# An antibody Fv against a hexapeptide repeat transferase

A methionine on a strand of the target stood out at this site, sharing a backbone-to-backbone hydrogen bond with the antibody. A helical face and several loops completed the surface. The target was a phosphonate metabolism protein of the transferase hexapeptide repeat family, from Pseudomonadota, possibly a single domain of it.

Target sequence: MALDSAFRERRCAKRVIIGHDVWIGHGAVIMPGVEIGHGAIIGANAVITKDVLPYTVVAGVPAKRLRMRFSDTVIQCLLEMAWWNWPLDKIYKALPDMQNLPIEVFIGKWKEHLK

Starting Fv: VH: EVQLVESGGGLVQPGGSLRLSCAASGFDFEYSSMNWVRQAPGKGLEWVGEIKSKLQGYTTHYAESVKGRFTISRDDSKNSLYLQMNSLKTEDTAVYYCARTDVEQGFRFVRPKGLDPWGQGTTVTVSS VL: DIVMTQTPLSLSVTPGQPASISCKSSQSLELLDDKNLLNWVLQKPGQSPQRLIYEASNRDSGVPDRFSGSGSGTDFTLKISRVEAEDVGVYYCMQYLKLRTFGQGTKLEIK

Predicted complex (target, then binder):
Amino acid sequence: MALDSAFRERRCAKRVIIGHDVWIGHGAVIMPGVEIGHGAIIGANAVITKDVLPYTVVAGVPAKRLRMRFSDTVIQCLLEMAWWNWPLDKIYKALPDMQNLPIEVFIGKWKEHLK
Amino acid sequence: EVQLVESGGGLVQPGGSLRLSCAASGFDFEYSSMNWVRQAPGKGLEWVGEIKSKLQGYTTHYAESVKGRFTISRDDSKNSLYLQMNSLKTEDTAVYYCARTDVEQGFRFVRPKGLDPWGQGTTVTVSS
Amino acid sequence: DIVMTQTPLSLSVTPGQPASISCKSSQSLELLDDKNLLNWVLQKPGQSPQRLIYEASNRDSGVPDRFSGSGSGTDFTLKISRVEAEDVGVYYCMQYLKLRTFGQGTKLEIK
């Protein structure tokens, strides 16, 4: 799991803003001014015409919401942990857990990093 | 205007079955998780169960007191929530409310807010 | 299951006087620091329940500021600074961290 992008400043500049931990399928098109939330998954060949909420899977032309990746409480925790802001060495230590642990176990283990 | 209206309550004998409905309007029902909550006469509120939206796979959860006897379902094309109650007991006598799981969402946050709104309730009486 | 315990179960208050209702949970309701997943709900006589407070301390739109929620972890309090006749009803706390569980309710009456 890797950081996909740095944050962006402003939507009024007609830029695409892509959060962290975003997966973008091959051939996806993201319209100007769209903001993609952290942890979103963009399906292959999707056309994204509206903002995508965090940890949401979207696909299709025009893209529609297919599912949420996690429960609302898990998503709230992940957004507040903001692990993409951790020092790089800590991110590397946490990667195996991100990849291999059930999400609730990962949150429980690393939760002390919220502050 | 967000509204929830329950119907289908009535008198039923122990061991019988009954199906309750909840008609929703004024919000995106297909993207909202929904709940049933009941209140026995003179008693407090008791959560019965929840059905998640299609975005979380329509998964259901039930209070232990009704598990195996009650089934929650939904029809998003009709903006309707259902409660199928089987093997009814006198202890199931209550006013049954539907309630929406409320969540505020934005680009950088998801904030669960509990249950809001609630319907007006429908009365189920299980008696010989 | 997370058990919710309210005290008192009944409260009789002279109009204009304060009221305080306690709610204790068998497990911490803290999702994150200062994020406690608790509702306070009011059921007025003959009416359906209505949410007053979410996240232990945030008032819903339209709820008078004489209502305040506080607490964290396992101990929560709803305070009404000056009780009015329209506040009569039964108050419930409800946790929404793991499924949903209500307290027994506190009946508020005017003395």
């Amino acid at each position: 799991m890797a950081l996909d992008s740095a944050f962006r400043e402003r939507r009024c500049a007609k830029r695409v803003i892509i959060g962290h931990d975003v997966w973008i399928g091959h051939g996806a098109v993201i319209m100007p001014g769209v903001e993609i939330g952290h942890g979103a998954i963009i399906g292959a060949n999707a056309v994204i015409t509206k903002d995508v909420l965090p940890y949401t899977v979207v696909a299709g032309v025009p893209a529609k919401r297919l599912r949420m990746r996690f429960s609302d409480t898990v998503i709230q925790c992940l957004l507040e942990m903001a692990w993409w802001n951790w020092p790089l060495d800590k991110i590397y230590k946490a990667l195996p857990d991100m990849q291999n642990l059930p999400i609730e176990v990962f949150i429980g283990k690393w939760k002390e990093h919220l502050k | 205007e967000v509204q929830l209206v329950e119907s289908g309550g009535g008198l039923v004998q122990p061991g019988g079955s009954l199906r309750l409905s909840c008609a929703a309007s004024g919000f995106d029902f297909e993207y909202s998780s929904m709940n049933w909550v009941r209140q026995a006469p003179g008693k407090g509120l008791e959560w019965v169960g929840e059905i998640k939206s299609k975005l979380q796979g329509y998964t259901t959860h039930y209070a232990e007191s009704v598990k195996g006897r009650f089934t929650i379902s939904r029809d998003d094309s009709k903006n309707s929530l259902y409660l199928q109650m089987n093997s009814l007991k006198t202890e199931d006598t209550a006013v049954y409310y539907c309630a929406r799981t409320d969540v505020e969402q934005g680009f950088r946050f998801v904030r669960p807010k509990g249950l809001d709104p609630w319907g007006q309730g429908t009365t189920v009486t299980v008696s010989s | 299951d997370i058990v919710m315990t309210q005290t008192p179960l009944s409260l009789s208050v002279t109009p204009g006087q304060p009221a305080s209702i306690s709610c204790k949970s068998s497990q911490s309701l803290e999702l994150l620091d200062d994020k406690n997943l608790l509702n306070w709900v009011l059921q007025k006589p003959g009416q359906s329940p209505q949410r007053l407070i979410y996240e232990a301390s945030n008032r819903d739109s339209g709820v008078p500021d004489r209502f305040s929620g506080s607490g964290s972890g396992t101990d929560f309090t709803l305070k009404i600074s000056r009780v009015e006749a329209e506040d009569v009803g039964v108050y419930y706390c409800m946790q929404y961290l793991k499924l949903r569980t209500f307290g027994q309710g506190t009946k508020l009456e005017i003395k």

No experiment stood behind these structures or binding outcomes; all were predictions. Numbering ran sequentially along each chain, with antibody residues marked heavy or light and all others belonging to the target.

## Light CDR1 and heavy CDR3

The light p.Leu32Asn and p.Asp33Gly mutant was built from the starting Fv, the first incumbent, and was predicted to be the weaker binder. In CDR1, light Leu32 had rested against the target's helical Cys77 and Glu80, while light Asp33 had formed a salt bridge with Lys115. The mutant could not be placed reliably. Losing the nonpolar side chain or the charge could have been responsible, and neither mutation was kept.

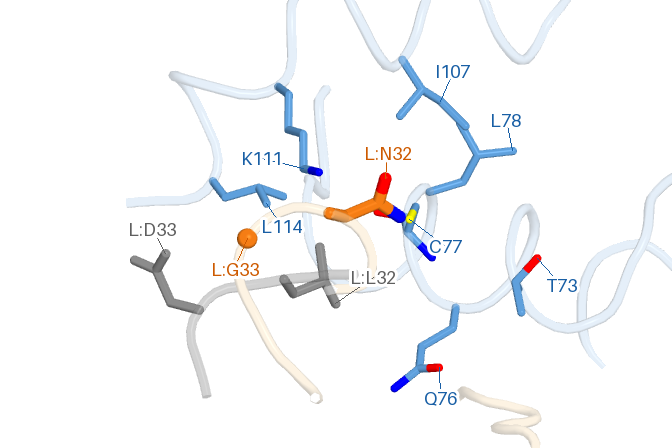
Light p.Leu32Asn and p.Asp33Gly overlaid on the earlier pose, with old side chains gray, new ones orange and target residues, including Cys77 and Lys111, blue. These views use one predicted model apiece and draw its polar contacts as dashes; the text follows the consensus of the predictions, so the two can differ.

For heavy p.Gly106Thr with p.Phe109Arg, predicted affinity improved over the incumbent. In CDR3, heavy Thr106 grazed target Leu53 and Pro54 as the glycine had, and heavy Arg109 added a faint contact with Pro54 to the existing one with Leu79. Meanwhile, light Leu31 lost its backbone hydrogen bond to Lys111, and light Asp33 lost its packing and salt bridge with Lys115. The contacts did not explain the gain. Both mutations were carried forward.

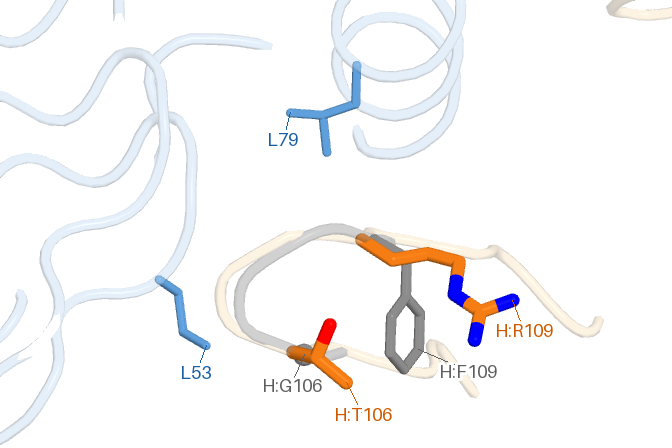
Heavy p.Gly106Thr and p.Phe109Arg with target Leu53 and Leu79.

The Fv was altered by heavy p.Arg108Gly and p.Val110Ala, and its modelled grip loosened sharply. Heavy Arg108 had only skimmed Pro54 and Leu79, but heavy Val110 had nestled among Pro54, Asp72, Ile75 and Leu79. No dependable pose emerged. Alanine may have underfilled that space, or glycine may have made CDR3 too flexible. The incumbent stayed.

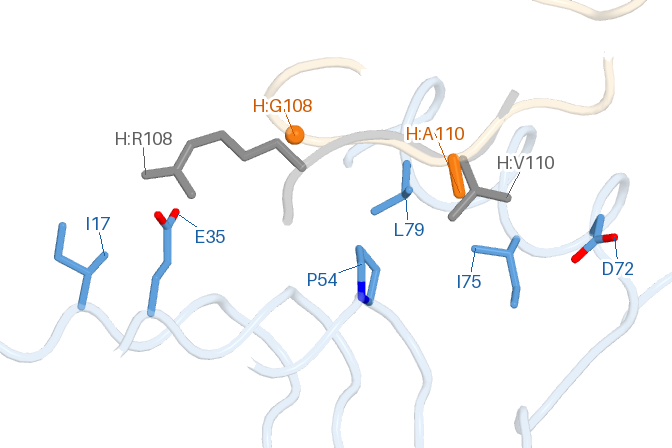
Heavy p.Arg108Gly and p.Val110Ala overlaid on the earlier pose, with target Glu35, Pro54, Asp72, Ile75 and Leu79.

## The strand and the helical face

The computed consequence of heavy p.Asp28Asn was greatly weakened binding. Heavy Asp28, in CDR1, had lain just within reach of Arg65 on the target strand, whereas asparagine made no lasting contact. Since the two side chains are similar in size, lost charge attraction was a plausible cause, although so marginal a contact hardly explained so large a drop. The aspartate was retained.

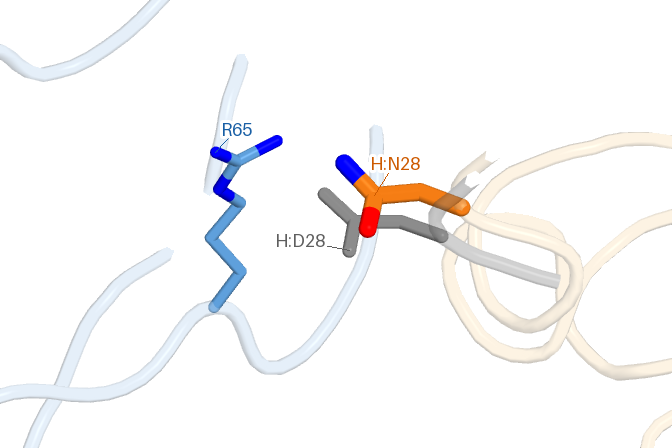
Heavy p.Asp28Asn with target Arg65.

A mutant carrying heavy p.Gln105Tyr and p.Arg109Gly was built from the incumbent and predicted to be much the weaker binder. Heavy Tyr105 preserved the glutamine's packing against Leu53 and added a hydrogen bond to Asp72. However, heavy Gly109 no longer brushed Pro54, and neighbouring heavy Val110 lost its packing against Leu79. A shift in CDR3 may have outweighed the new bond. The pair was dropped.

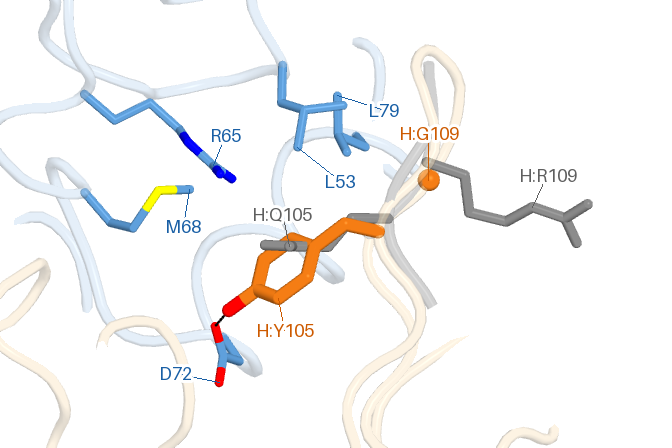
Heavy p.Gln105Tyr and p.Arg109Gly with target Leu53, Asp72 and Leu79.

For heavy p.Val110Ile with light p.Leu31Ser, predicted affinity declined steeply from the incumbent. Both positions had met the helical face, heavy Val110 at Asp72, Ile75 and Leu79, and light Leu31 at Thr73, Gln76 and Cys77. The mutant's placement was uncertain. Isoleucine may have crowded a space suited to valine, or the small, polar serine may have left the helix uncovered. Neither was adopted.

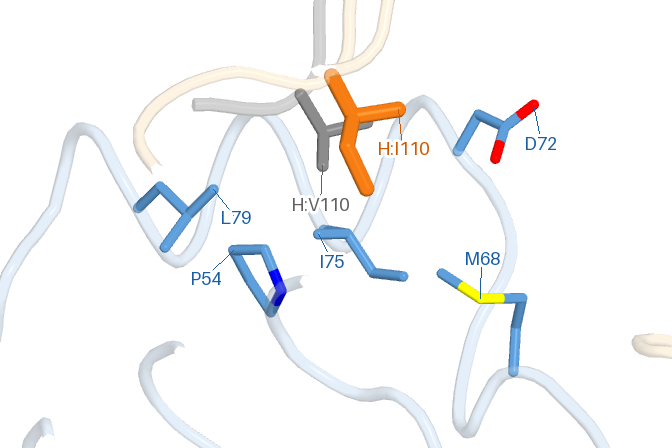
Heavy p.Val110Ile with target Pro54, Asp72, Ile75 and Leu79.

Altering the Fv by heavy p.Leu55Asp and light p.Leu31His greatly loosened its predicted hold. Heavy Leu55, in CDR2, had lain along the strand from Arg65 to Met68 and made the backbone hydrogen bond with Met68. Light Leu31 had covered Thr73, Gln76 and Cys77. Putting polar residues in place of both leucines probably cost packing, but without a trustworthy pose the new contacts could not be read. The incumbent was unchanged.

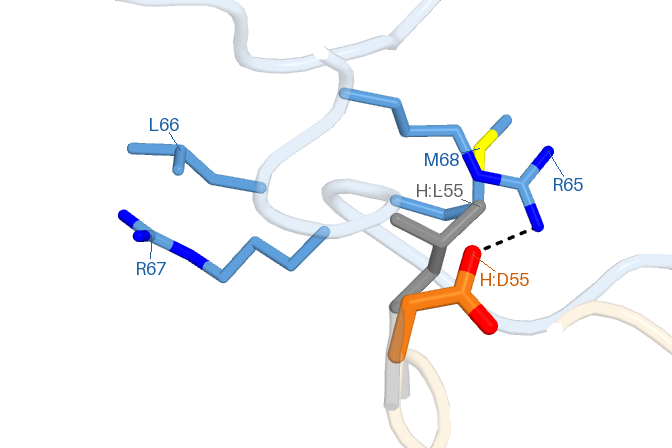
Heavy p.Leu55Asp with target Arg65, Leu66, Arg67 and Met68.

## The target loops and Arg65

The predicted consequence of heavy p.Phe107Met was greatly strengthened binding. In the incumbent's CDR3, heavy Phe107 had leaned only on Glu35. Methionine kept that contact and also reached the loop residues Asp51, Val52 and Leu53. Its flexible, unbranched side chain presumably followed this surface better than a rigid ring could. The gain belonged to this mutation alone, and it was carried forward.

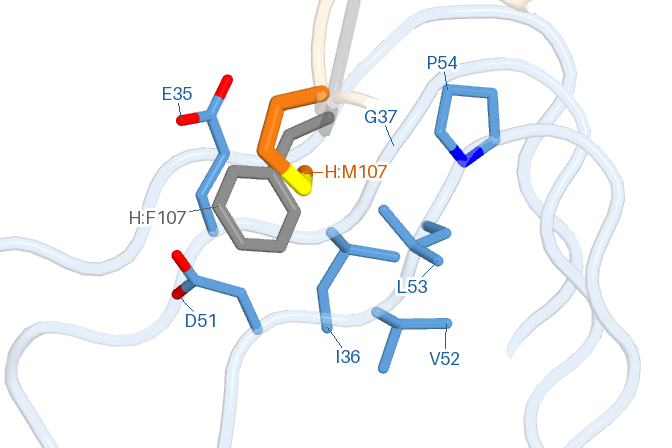
Heavy p.Phe107Met with target Glu35, Asp51, Val52 and Leu53.

The heavy p.Tyr31Asp and light p.Asp33Lys mutant, built on that incumbent, was modelled as the stronger binder. Heavy Tyr31, in CDR1, had packed against Arg65; aspartate formed a salt bridge with it instead, and heavy Leu55 picked up contact with Leu66. Light Asp33 had merely grazed Lys115, and light Lys33 found no steady partner. The new charge pair offered one explanation, but the two mutations were not tested separately. Both entered the incumbent.

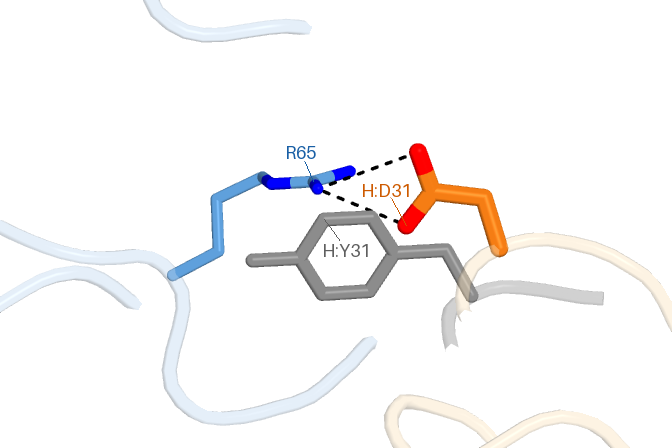
Heavy p.Tyr31Asp with target Arg65.

With heavy p.Leu55Asp and light p.Leu32Pro, computed affinity declined from the incumbent. Heavy Asp55 kept the backbone bond to Met68 and the packing against Arg67 and Met68, but traded the leucine's packing on Arg65 and Leu66 for a salt bridge to Arg65. Light Pro32 still met Cys77 and Glu80, exchanging Lys111 for Gln76, which light Leu31 ceased to cover. The added charge pair apparently did not make up for the altered packing, and the mutant was set aside.

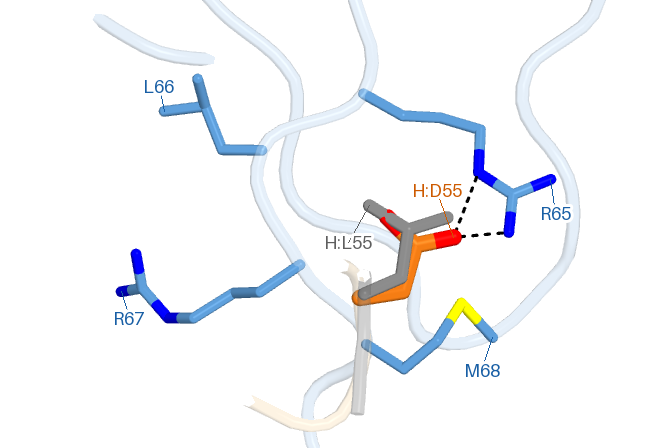
Heavy p.Leu55Asp beside target Arg65 through Met68.

## The rim and the helix contacts

The Fv was altered by light p.Glu30Leu, and its modelled grip stayed about as it was. Glutamate and leucine alike only brushed Lys111, suggesting that this CDR1 position lay too far out for charge or hydrophobicity to matter much. The incumbent kept its glutamate.

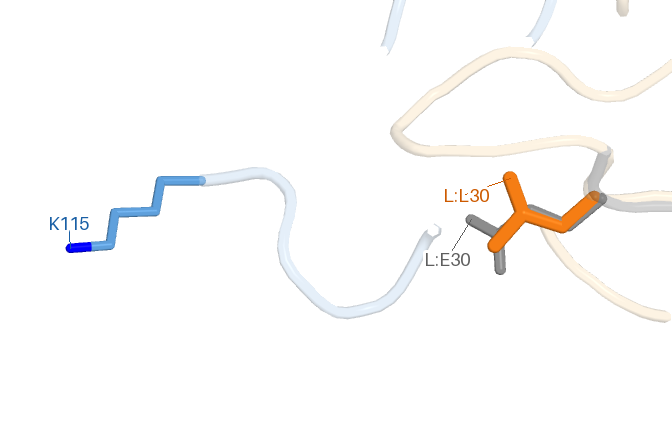
Light p.Glu30Leu with target Lys115.

The expected consequence of heavy p.Asp31Tyr with p.Gln56Phe was roughly preserved binding. Heavy Tyr31 returned to packing against Arg65 in place of the salt bridge, and heavy Leu55 lost Leu66. In CDR2, heavy Phe56 stayed against Met68 but could not make the glutamine's hydrogen bond to the Phe70 backbone. Either these polar contacts were worth little, or the mutations offset each other. Neither was kept.

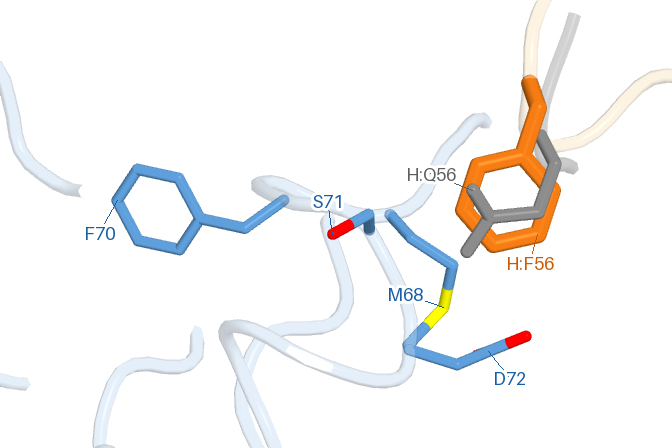
Heavy p.Gln56Phe with target Met68, Phe70, Ser71 and Asp72.

Built from the same incumbent, the heavy p.Val110Asp and light p.Leu31Phe mutant was predicted to be by far the weaker binder. Heavy Val110 had sat against Asp72, Ile75 and Leu79, while light Leu31 had covered Thr73, Gln76 and Cys77 and bonded through its backbone to Lys111. No convincing complex was obtained. A carboxylate beside Asp72 and nonpolar side chains was probably unfavorable, and the phenyl ring may have been too bulky. Both were discarded.

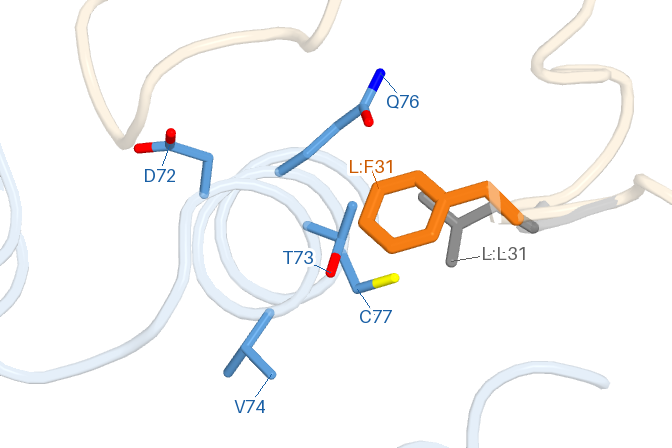
Light p.Leu31Phe overlaid on the earlier pose, with target Thr73, Gln76 and Cys77.

For light p.Lys33Pro with p.Lys98Glu, predicted affinity showed no clear departure from the incumbent. Neither lysine had held a steady contact. Light Pro33 just reached Lys111 and Leu114, and light Glu98, in CDR3, remained without a target partner. Such weak engagement probably explained why even a charge reversal was tolerated. The incumbent stood.

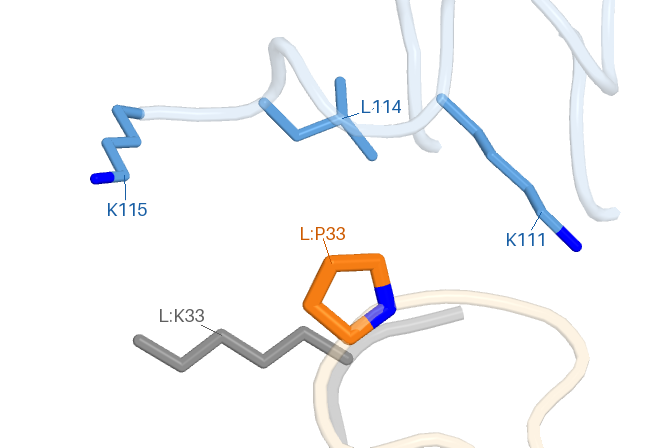
Light p.Lys33Pro with target Lys111, Leu114 and Lys115.

Altering the Fv by heavy p.Pro112Ile and light p.Lys33Val left its computed hold essentially unchanged. In CDR3, heavy Ile112 packed against Asp72 and Thr73 as proline had, but met Gln76 through a backbone hydrogen bond instead of packing. Heavy Val110 gained Gln76, light Leu31 lost Thr73, and light Val33 was as unengaged as the lysine. The exchanges seemed to balance, and the pair was not carried forward.

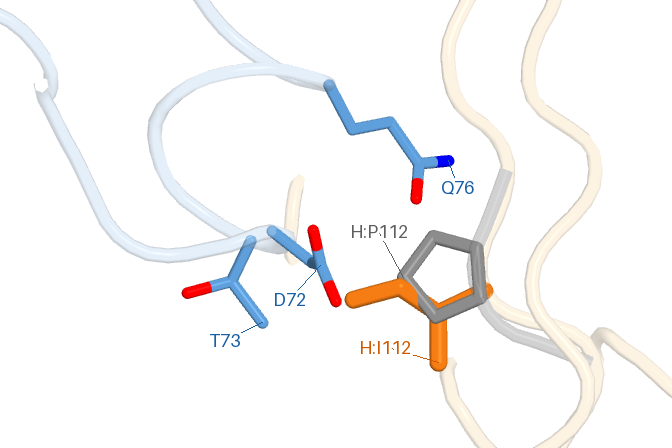
Heavy p.Pro112Ile with target Asp72, Thr73 and Gln76.

## The whole interface

The best design carried heavy p.Tyr31Asp, p.Gly106Thr, p.Phe107Met and p.Phe109Arg, together with light p.Asp33Lys. It was predicted to bind far better than the starting Fv, and its interface was modelled with confidence.

Final Fv: VH: EVQLVESGGGLVQPGGSLRLSCAASGFDFEDSSMNWVRQAPGKGLEWVGEIKSKLQGYTTHYAESVKGRFTISRDDSKNSLYLQMNSLKTEDTAVYYCARTDVEQTMRRVRPKGLDPWGQGTTVTVSS VL: DIVMTQTPLSLSVTPGQPASISCKSSQSLELLKDKNLLNWVLQKPGQSPQRLIYEASNRDSGVPDRFSGSGSGTDFTLKISRVEAEDVGVYYCMQYLKLRTFGQGTKLEIK

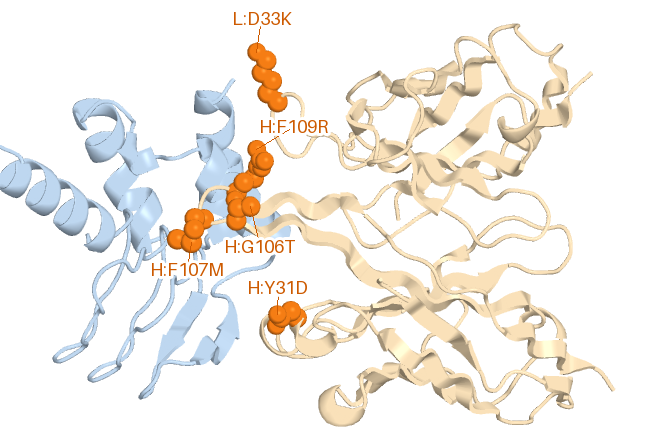
The final complex, with the target pale blue, the Fv pale orange and side chains that differ from the start as orange spheres.

The predictions favored nonaromatic, hydrophobic side chains across the site. The clearest case was flexible methionine at heavy 107, against target Glu35, Val52 and Leu53. Paired mutations also pointed to compact valine at heavy 110 against Ile75 and Leu79, leucine at heavy 55 along the Met68 strand, and leucines at light 31 and 32 around Cys77.

Around that packing, the favored design matched the target's charges, with heavy Arg108 paired to Glu35 and aspartates at heavy 28 and 31 near Arg65. Of these, only heavy Asp28 was tested alone. Light 30, 33 and 98 and heavy 112 tolerated substitution, as did heavy 31 and 56 when changed together.

The predictions argued against neutralizing heavy Asp28 and, on the evidence of paired mutations, against adding glycines to heavy CDR3, resizing or charging heavy Val110, or replacing the interface leucines. An extra hydrogen bond or salt bridge did not rescue mutants that gave up packing at these positions.